# Changing a minibinder against a DUF7344 domain-containing protein from Halorussus

Target sequence: MNHDSIRSGTGGDHALQNGRAVTTPSFDELFDLLAESRRRYALYTLIGTEDGLAEVEKLADEVAMWEARTGDEPITDSLHETIVEELRETHLPRLADADIVEYDERSDVVRYWRQPTLEEYLEHTHYKEFPDE

Starting binder: DEIFEKLEGMTKGEVKDFVIDLANSAIEYMEENGIKDRDYNKALVAEAGVFTTFRNLDEGDDEDEYLSEESIKFLTKRVKKLRDIQEKVLARQ

All structures and outcomes here are computed predictions, plausible but untested by experiment.

## T to Y at position 52

What does this change do to the interaction with the target? It is predicted to tighten it. On the binder's third helix, T52 rests against target E120 and Y121. Tyrosine keeps that packing and also reaches target T117, with which it forms a hydrogen bond. The longer, aromatic side chain probably helps by covering more surface. This variant becomes the current lead.

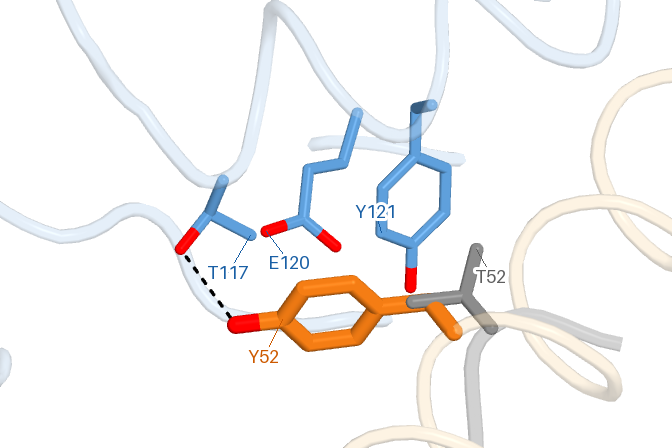
T to Y at position 52 beside target T117, E120 and Y121, with the old side chain gray, the new one orange and target residues blue. Dashes in these pictures mark polar contacts in a single prediction; only those that persist from model to model count as bonds in the text.

## L to Y at position 44 and R to M at position 78

Where does this variant land relative to the current lead? Below it, in the prediction. Binder position 44, on helix 3, trades packing against target E129 for K128, while position 78, on helix 4, stays against target F27. Binder Y52 also loses its hydrogen bond to T117. Either change could be responsible, and neither is kept.

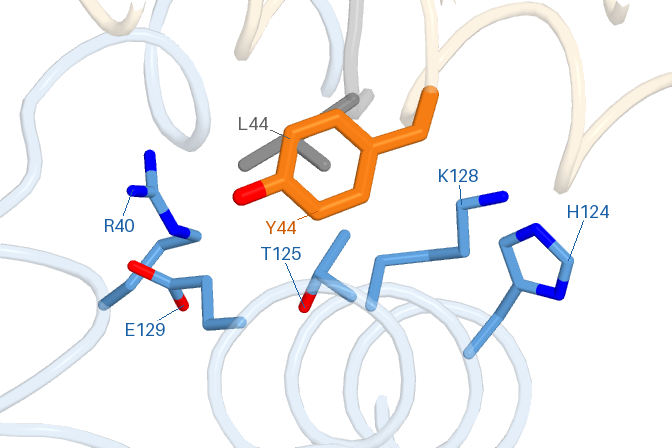
L to Y at position 44, with target R40, H124, T125, K128 and E129.

## E to D at position 70

Which way does this change shift affinity? Neither way; predicted affinity stays about the same. This helix 4 position makes no lasting contact with the target as either residue, so a shorter side chain of the same charge has little to disturb. The current lead keeps E70.

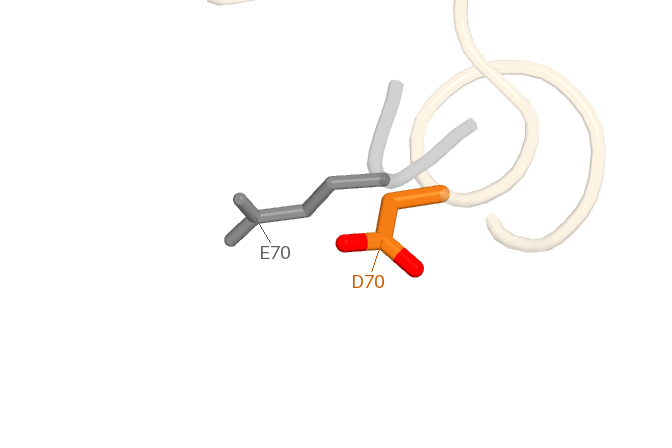
E to D at position 70, with no target residue near enough to draw.

## N to L at position 41

How does this change affect affinity? It probably lowers it sharply. Binder N41, on helix 3, lies against target A35 and hydrogen-bonds to target R40. With leucine, the binder cannot be placed reliably on the target. Leucine's side chain forms no hydrogen bonds, which suggests that this spot needs a polar group. N41 stays.

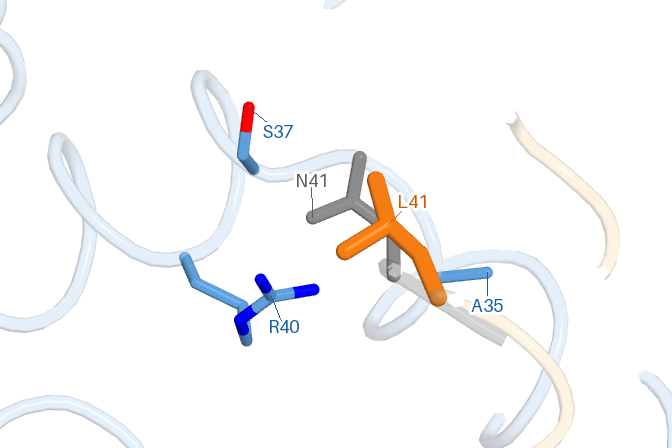
N to L at position 41, with target A35, S37 and R40.

## L to R at position 44

What happens to the interaction with this change? It is predicted to loosen greatly. Binder L44 packs against target E129, and although arginine might in principle pair with that acid, no dependable arrangement of the complex emerges. As with tyrosine here, a larger, more polar side chain may fit less well than leucine, which is retained.

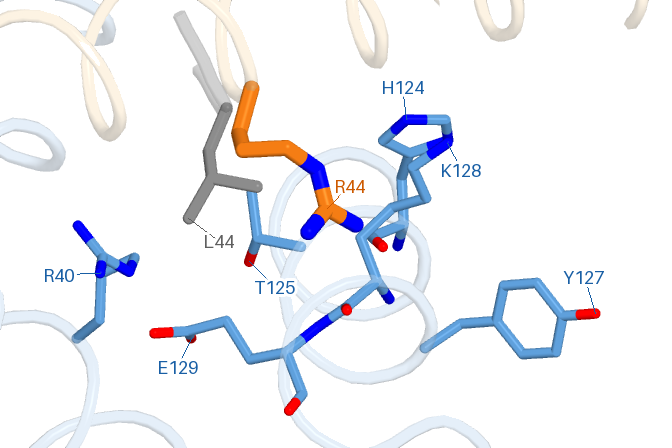
L to R at position 44, overlaid on the earlier design's pose, with target R40, H124, T125, Y127, K128 and E129.

## A to G at position 48 and N to Y at position 56

How does this variant compare with the current lead? It is predicted to fall far below it. On helix 3, binder A48 nestles against target Y121 and H124, which glycine only grazes. Binder N56 hydrogen-bonds to target E120, whereas tyrosine finds no stable partner. Both losses could matter, as could glycine's tendency to weaken helices. Both changes are dropped.

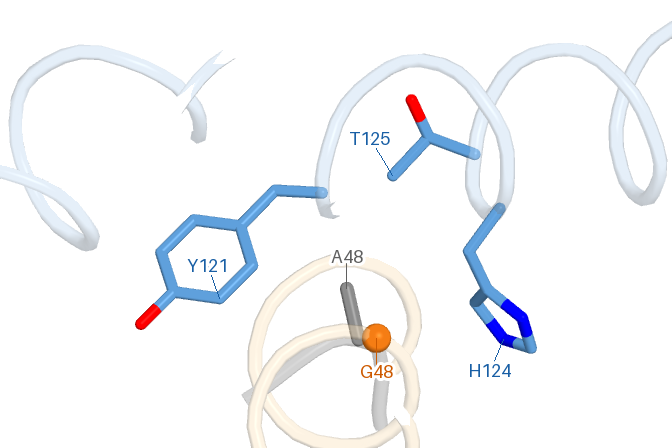
A to G at position 48, with target Y121, H124 and T125.

## A to L at position 48

In which direction does this change move affinity? Steeply downward, by prediction. Leucine still meets target Y121 and H124, but the binder shifts: its Y52 leaves target T117, and its V45 leaves Y121. The space seems suited to a methyl group, with leucine forcing the surfaces to rearrange. A48 remains.

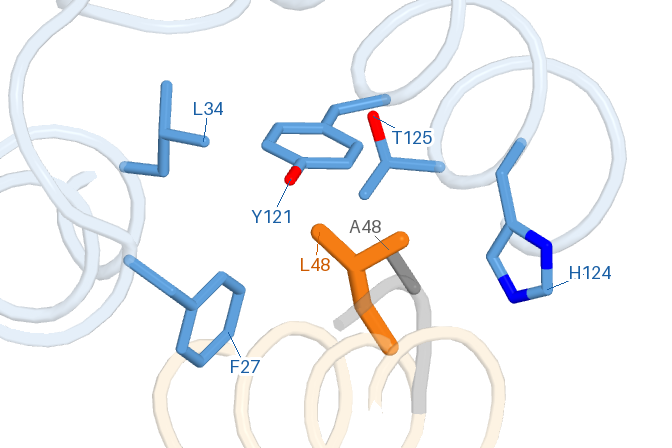
A to L at position 48, with target F27, L34, Y121, H124 and T125.

## A to S at position 46 and N to H at position 56

What do these changes do to affinity? They probably raise it. On helix 3, binder position 46 goes from brushing target F31 to brushing both F27 and F31. Histidine at 56 preserves the hydrogen bond to target E120 and adds packing against it.

The binder also shifts, so that its R38 and N41 hydrogen-bond to the backbone of target A35, while its Y52 gives up the bond to T117. The credit cannot be divided between the changes, and both enter the current lead.

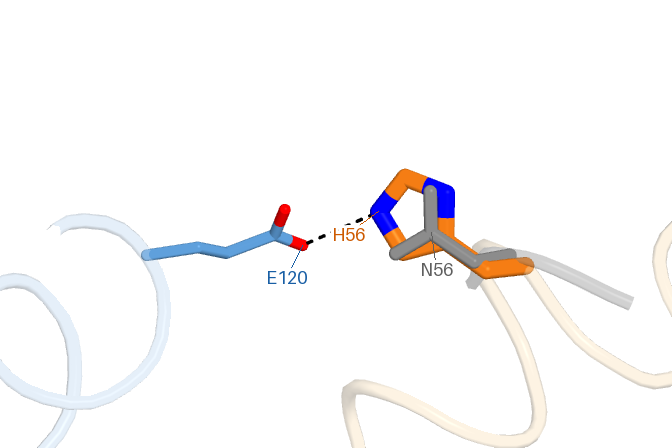
N to H at position 56, with target E120.

## K to M at position 42

How does the interaction respond to this change? It is expected to become much looser. Methionine lies against target F31 just as the helix 3 lysine does, but nearby binder R38 loses its bond to the A35 backbone, and binder N41 no longer packs against target R40. Lysine's charge may matter on this acidic target, although its own contacts do not show why. K42 stays.

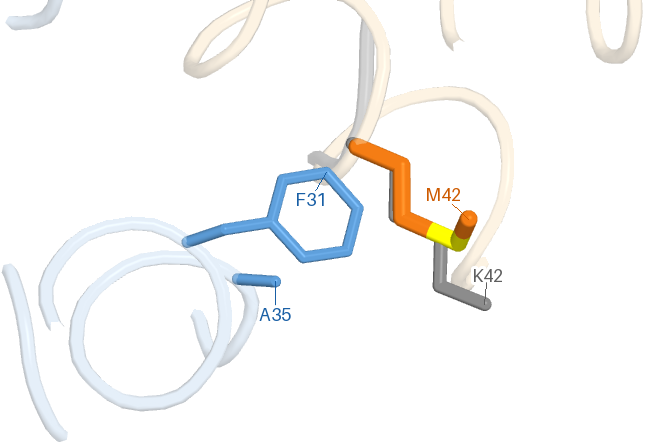
K to M at position 42, with target F31 and A35.

## S to P at position 46 and R to W at position 55

Where does this variant stand against the current lead? Far below it in the prediction, with no reliable placement on the target. Binder S46 only skims target F27 and F31, but proline there could kink helix 3. Tryptophan, further along that helix, cannot replace the salt bridge from binder R55 to target E120. Either could explain the result, and neither is kept.

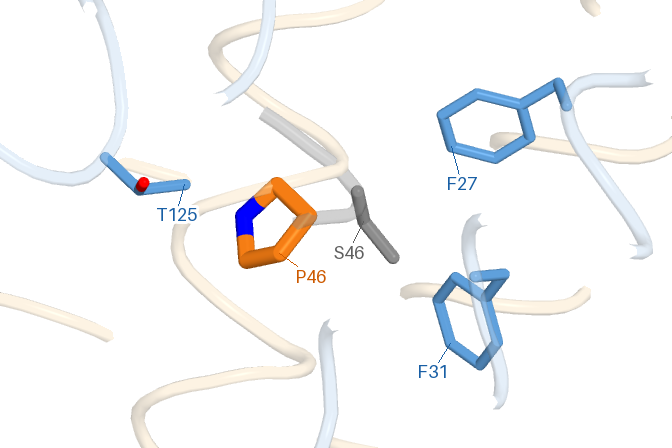
S to P at position 46, overlaid on the earlier design's pose, with target F27, F31 and T125.

## E to D at position 47

Which way does affinity go with this change? It likely drops. Binder E47, on helix 3, hydrogen-bonds to target H124, forms a salt bridge with target K128 and packs against both. Aspartate keeps the polar links but loses the packing against K128. Glutamate's extra carbon therefore appears useful, and E47 is retained.

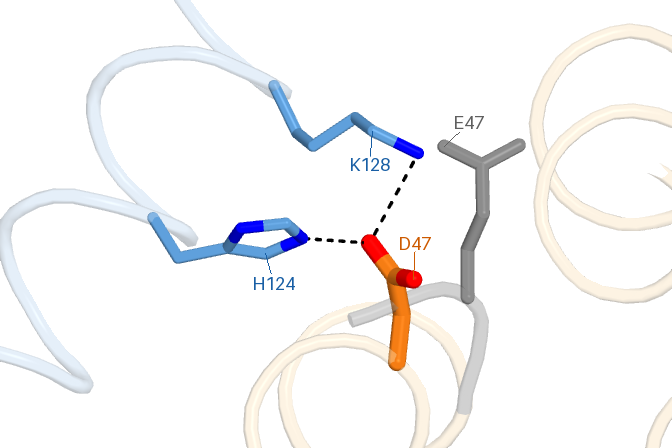
E to D at position 47, with target H124 and K128.

## R to L at position 78

How does this change alter affinity? It probably leaves it about the same. Leucine packs against target F27 as arginine does, and binder K77 and K81 join it there, while binder R38 loses its bond to the A35 backbone. The ring seems to need only a hydrocarbon surface, which either residue supplies. The current lead keeps R78.

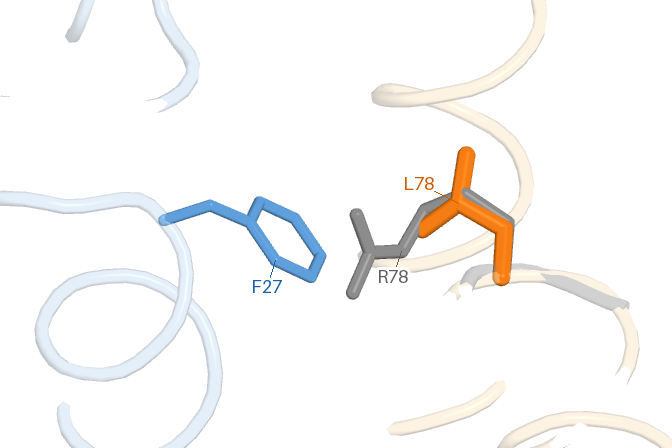
R to L at position 78, with target F27 and the old binder overlaid on the new pose.

## K to V at position 42

What is this change's effect on the interaction? A large predicted weakening. Valine still touches target F31, but binder N41 loses its bond to the A35 backbone and its packing against target R40. Long methionine and short valine both fare poorly, suggesting that contact with F31 is not enough without lysine's charged tip. K42 remains.

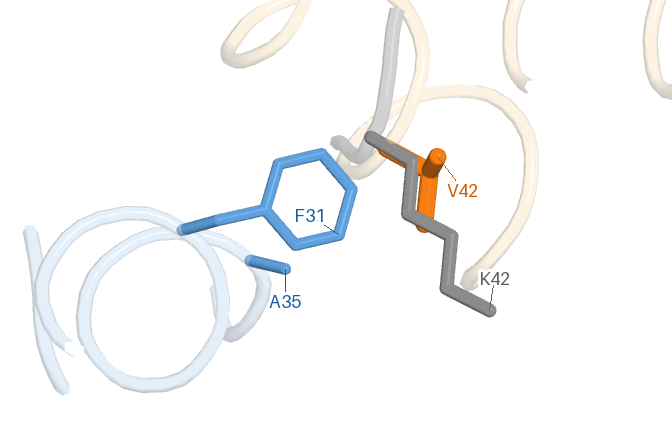
K to V at position 42, with target F31 and A35.

## F to H at position 51

Where does this variant fall relative to the current lead? Far below it, as modelled. Both rings pack against target H124 from helix 3, but histidine is smaller and more polar, and may cover it less effectively. Binder R38 and N41 also lose their bonds to the A35 backbone, though Y52 regains its bond to target T117. F51 stays.

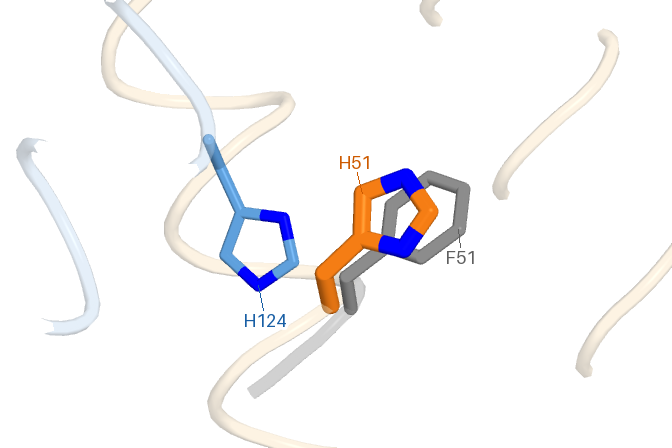
F to H at position 51, with target H124.

## G to I at position 49 and K to W at position 81

In which direction do these changes push affinity? Sharply downward, in the prediction. Binder G49, on helix 3, scarcely reaches target F27 and Y121, while isoleucine presses against F31 and Y121. On helix 4, tryptophan keeps lysine's contact with F31 and adds target D28. Binder V45, however, loses F27. Crowding by either larger residue is plausible, and both are discarded.

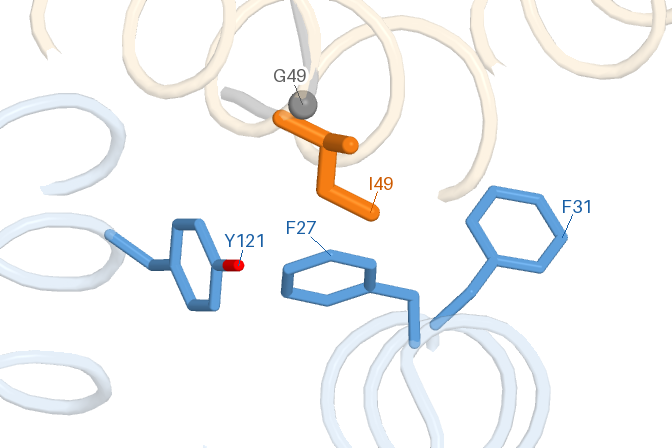
G to I at position 49, with target F27, F31 and Y121 and the old binder overlaid on the new pose.

## N to S at position 41

What does this change mean for affinity? It probably raises it. Serine keeps asparagine's hydrogen bonds to target R40 and the A35 backbone, though it no longer packs against R40. Binder R38 trades its A35 bond for a salt bridge with target E36, while binder K42 settles against A35 and Y40 against target E129. Given leucine's result, this position appears to favor a compact hydrogen-bonding group. This variant becomes the current lead.

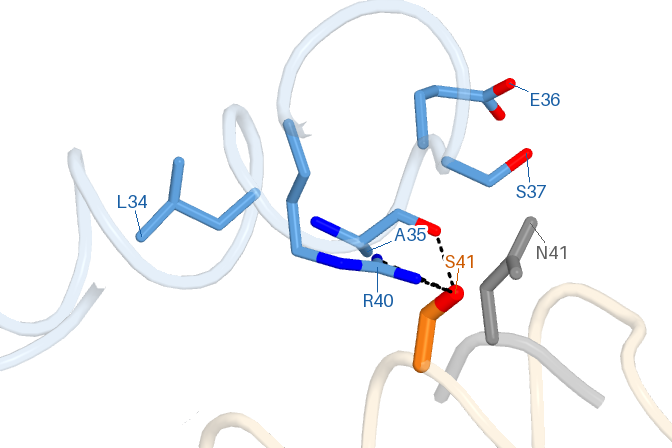
N to S at position 41, with target L34, A35, E36, S37 and R40.

## G to A at position 49

What does this change do to the interaction? It is predicted to loosen it. Alanine packs against target F27 and Y121, which glycine hardly touches, but the binder shifts. Despite gains elsewhere, its V45 and F74 leave F27 and its Y40 leaves E129. Together with the isoleucine variant, this suggests little room for any side chain. G49 stays.

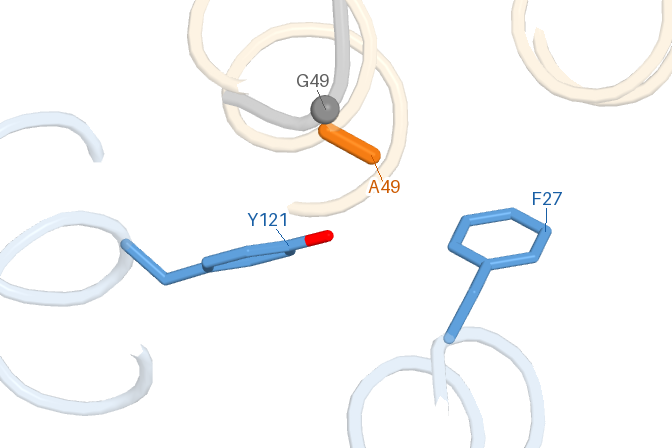
G to A at position 49, with target F27 and Y121.

## The final design and what the target favors

The best design carries T to Y at position 52, A to S at position 46, N to H at position 56 and N to S at position 41. It is predicted to be far better than the start, with a confidently modelled interface.

Final binder: DEIFEKLEGMTKGEVKDFVIDLANSAIEYMEENGIKDRDYSKALVSEAGVFYTFRHLDEGDDEDEYLSEESIKFLTKRVKKLRDIQEKVLARQ

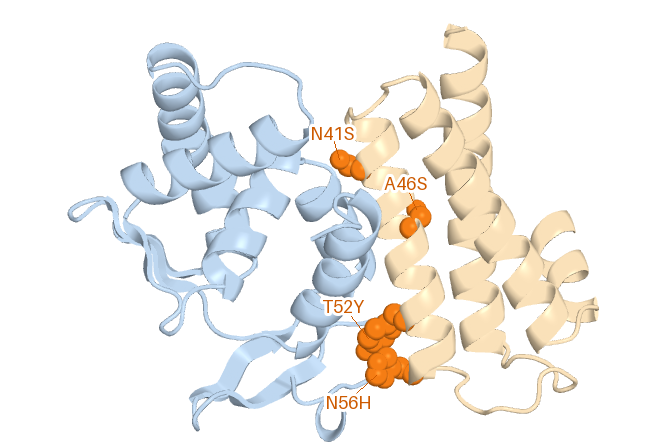
The final complex, with the target pale blue, the binder pale orange and side chains that differ from the start as orange spheres.

The predictions favor an interface carried by binder helix 3, with helix 4 helping to cover target F27 and F31. Binder V45 supplies nonpolar packing against F27, F31 and L34, and L44 against T125 and E129. Alanine at 48 and glycine at 49 suit the tight space near target Y121, while phenylalanine at 51 and tyrosine at 52 cover H124 and the surface around T117.

Around this core, the predictions favor a small polar residue at binder position 41 for target A35 and R40, lysine at 42, and glutamate at 47 for H124 and K128. Binder R55 and H56 provide polar partners for target E120. Positions 70 and 78 tolerate the single changes tried.

The predictions argue against added bulk at 44, 48 or 49, nonpolar replacements at 41 or 42, a shorter acid at 47 and histidine at 51. Proline within helix 3 is also suspect, though it is never tested alone.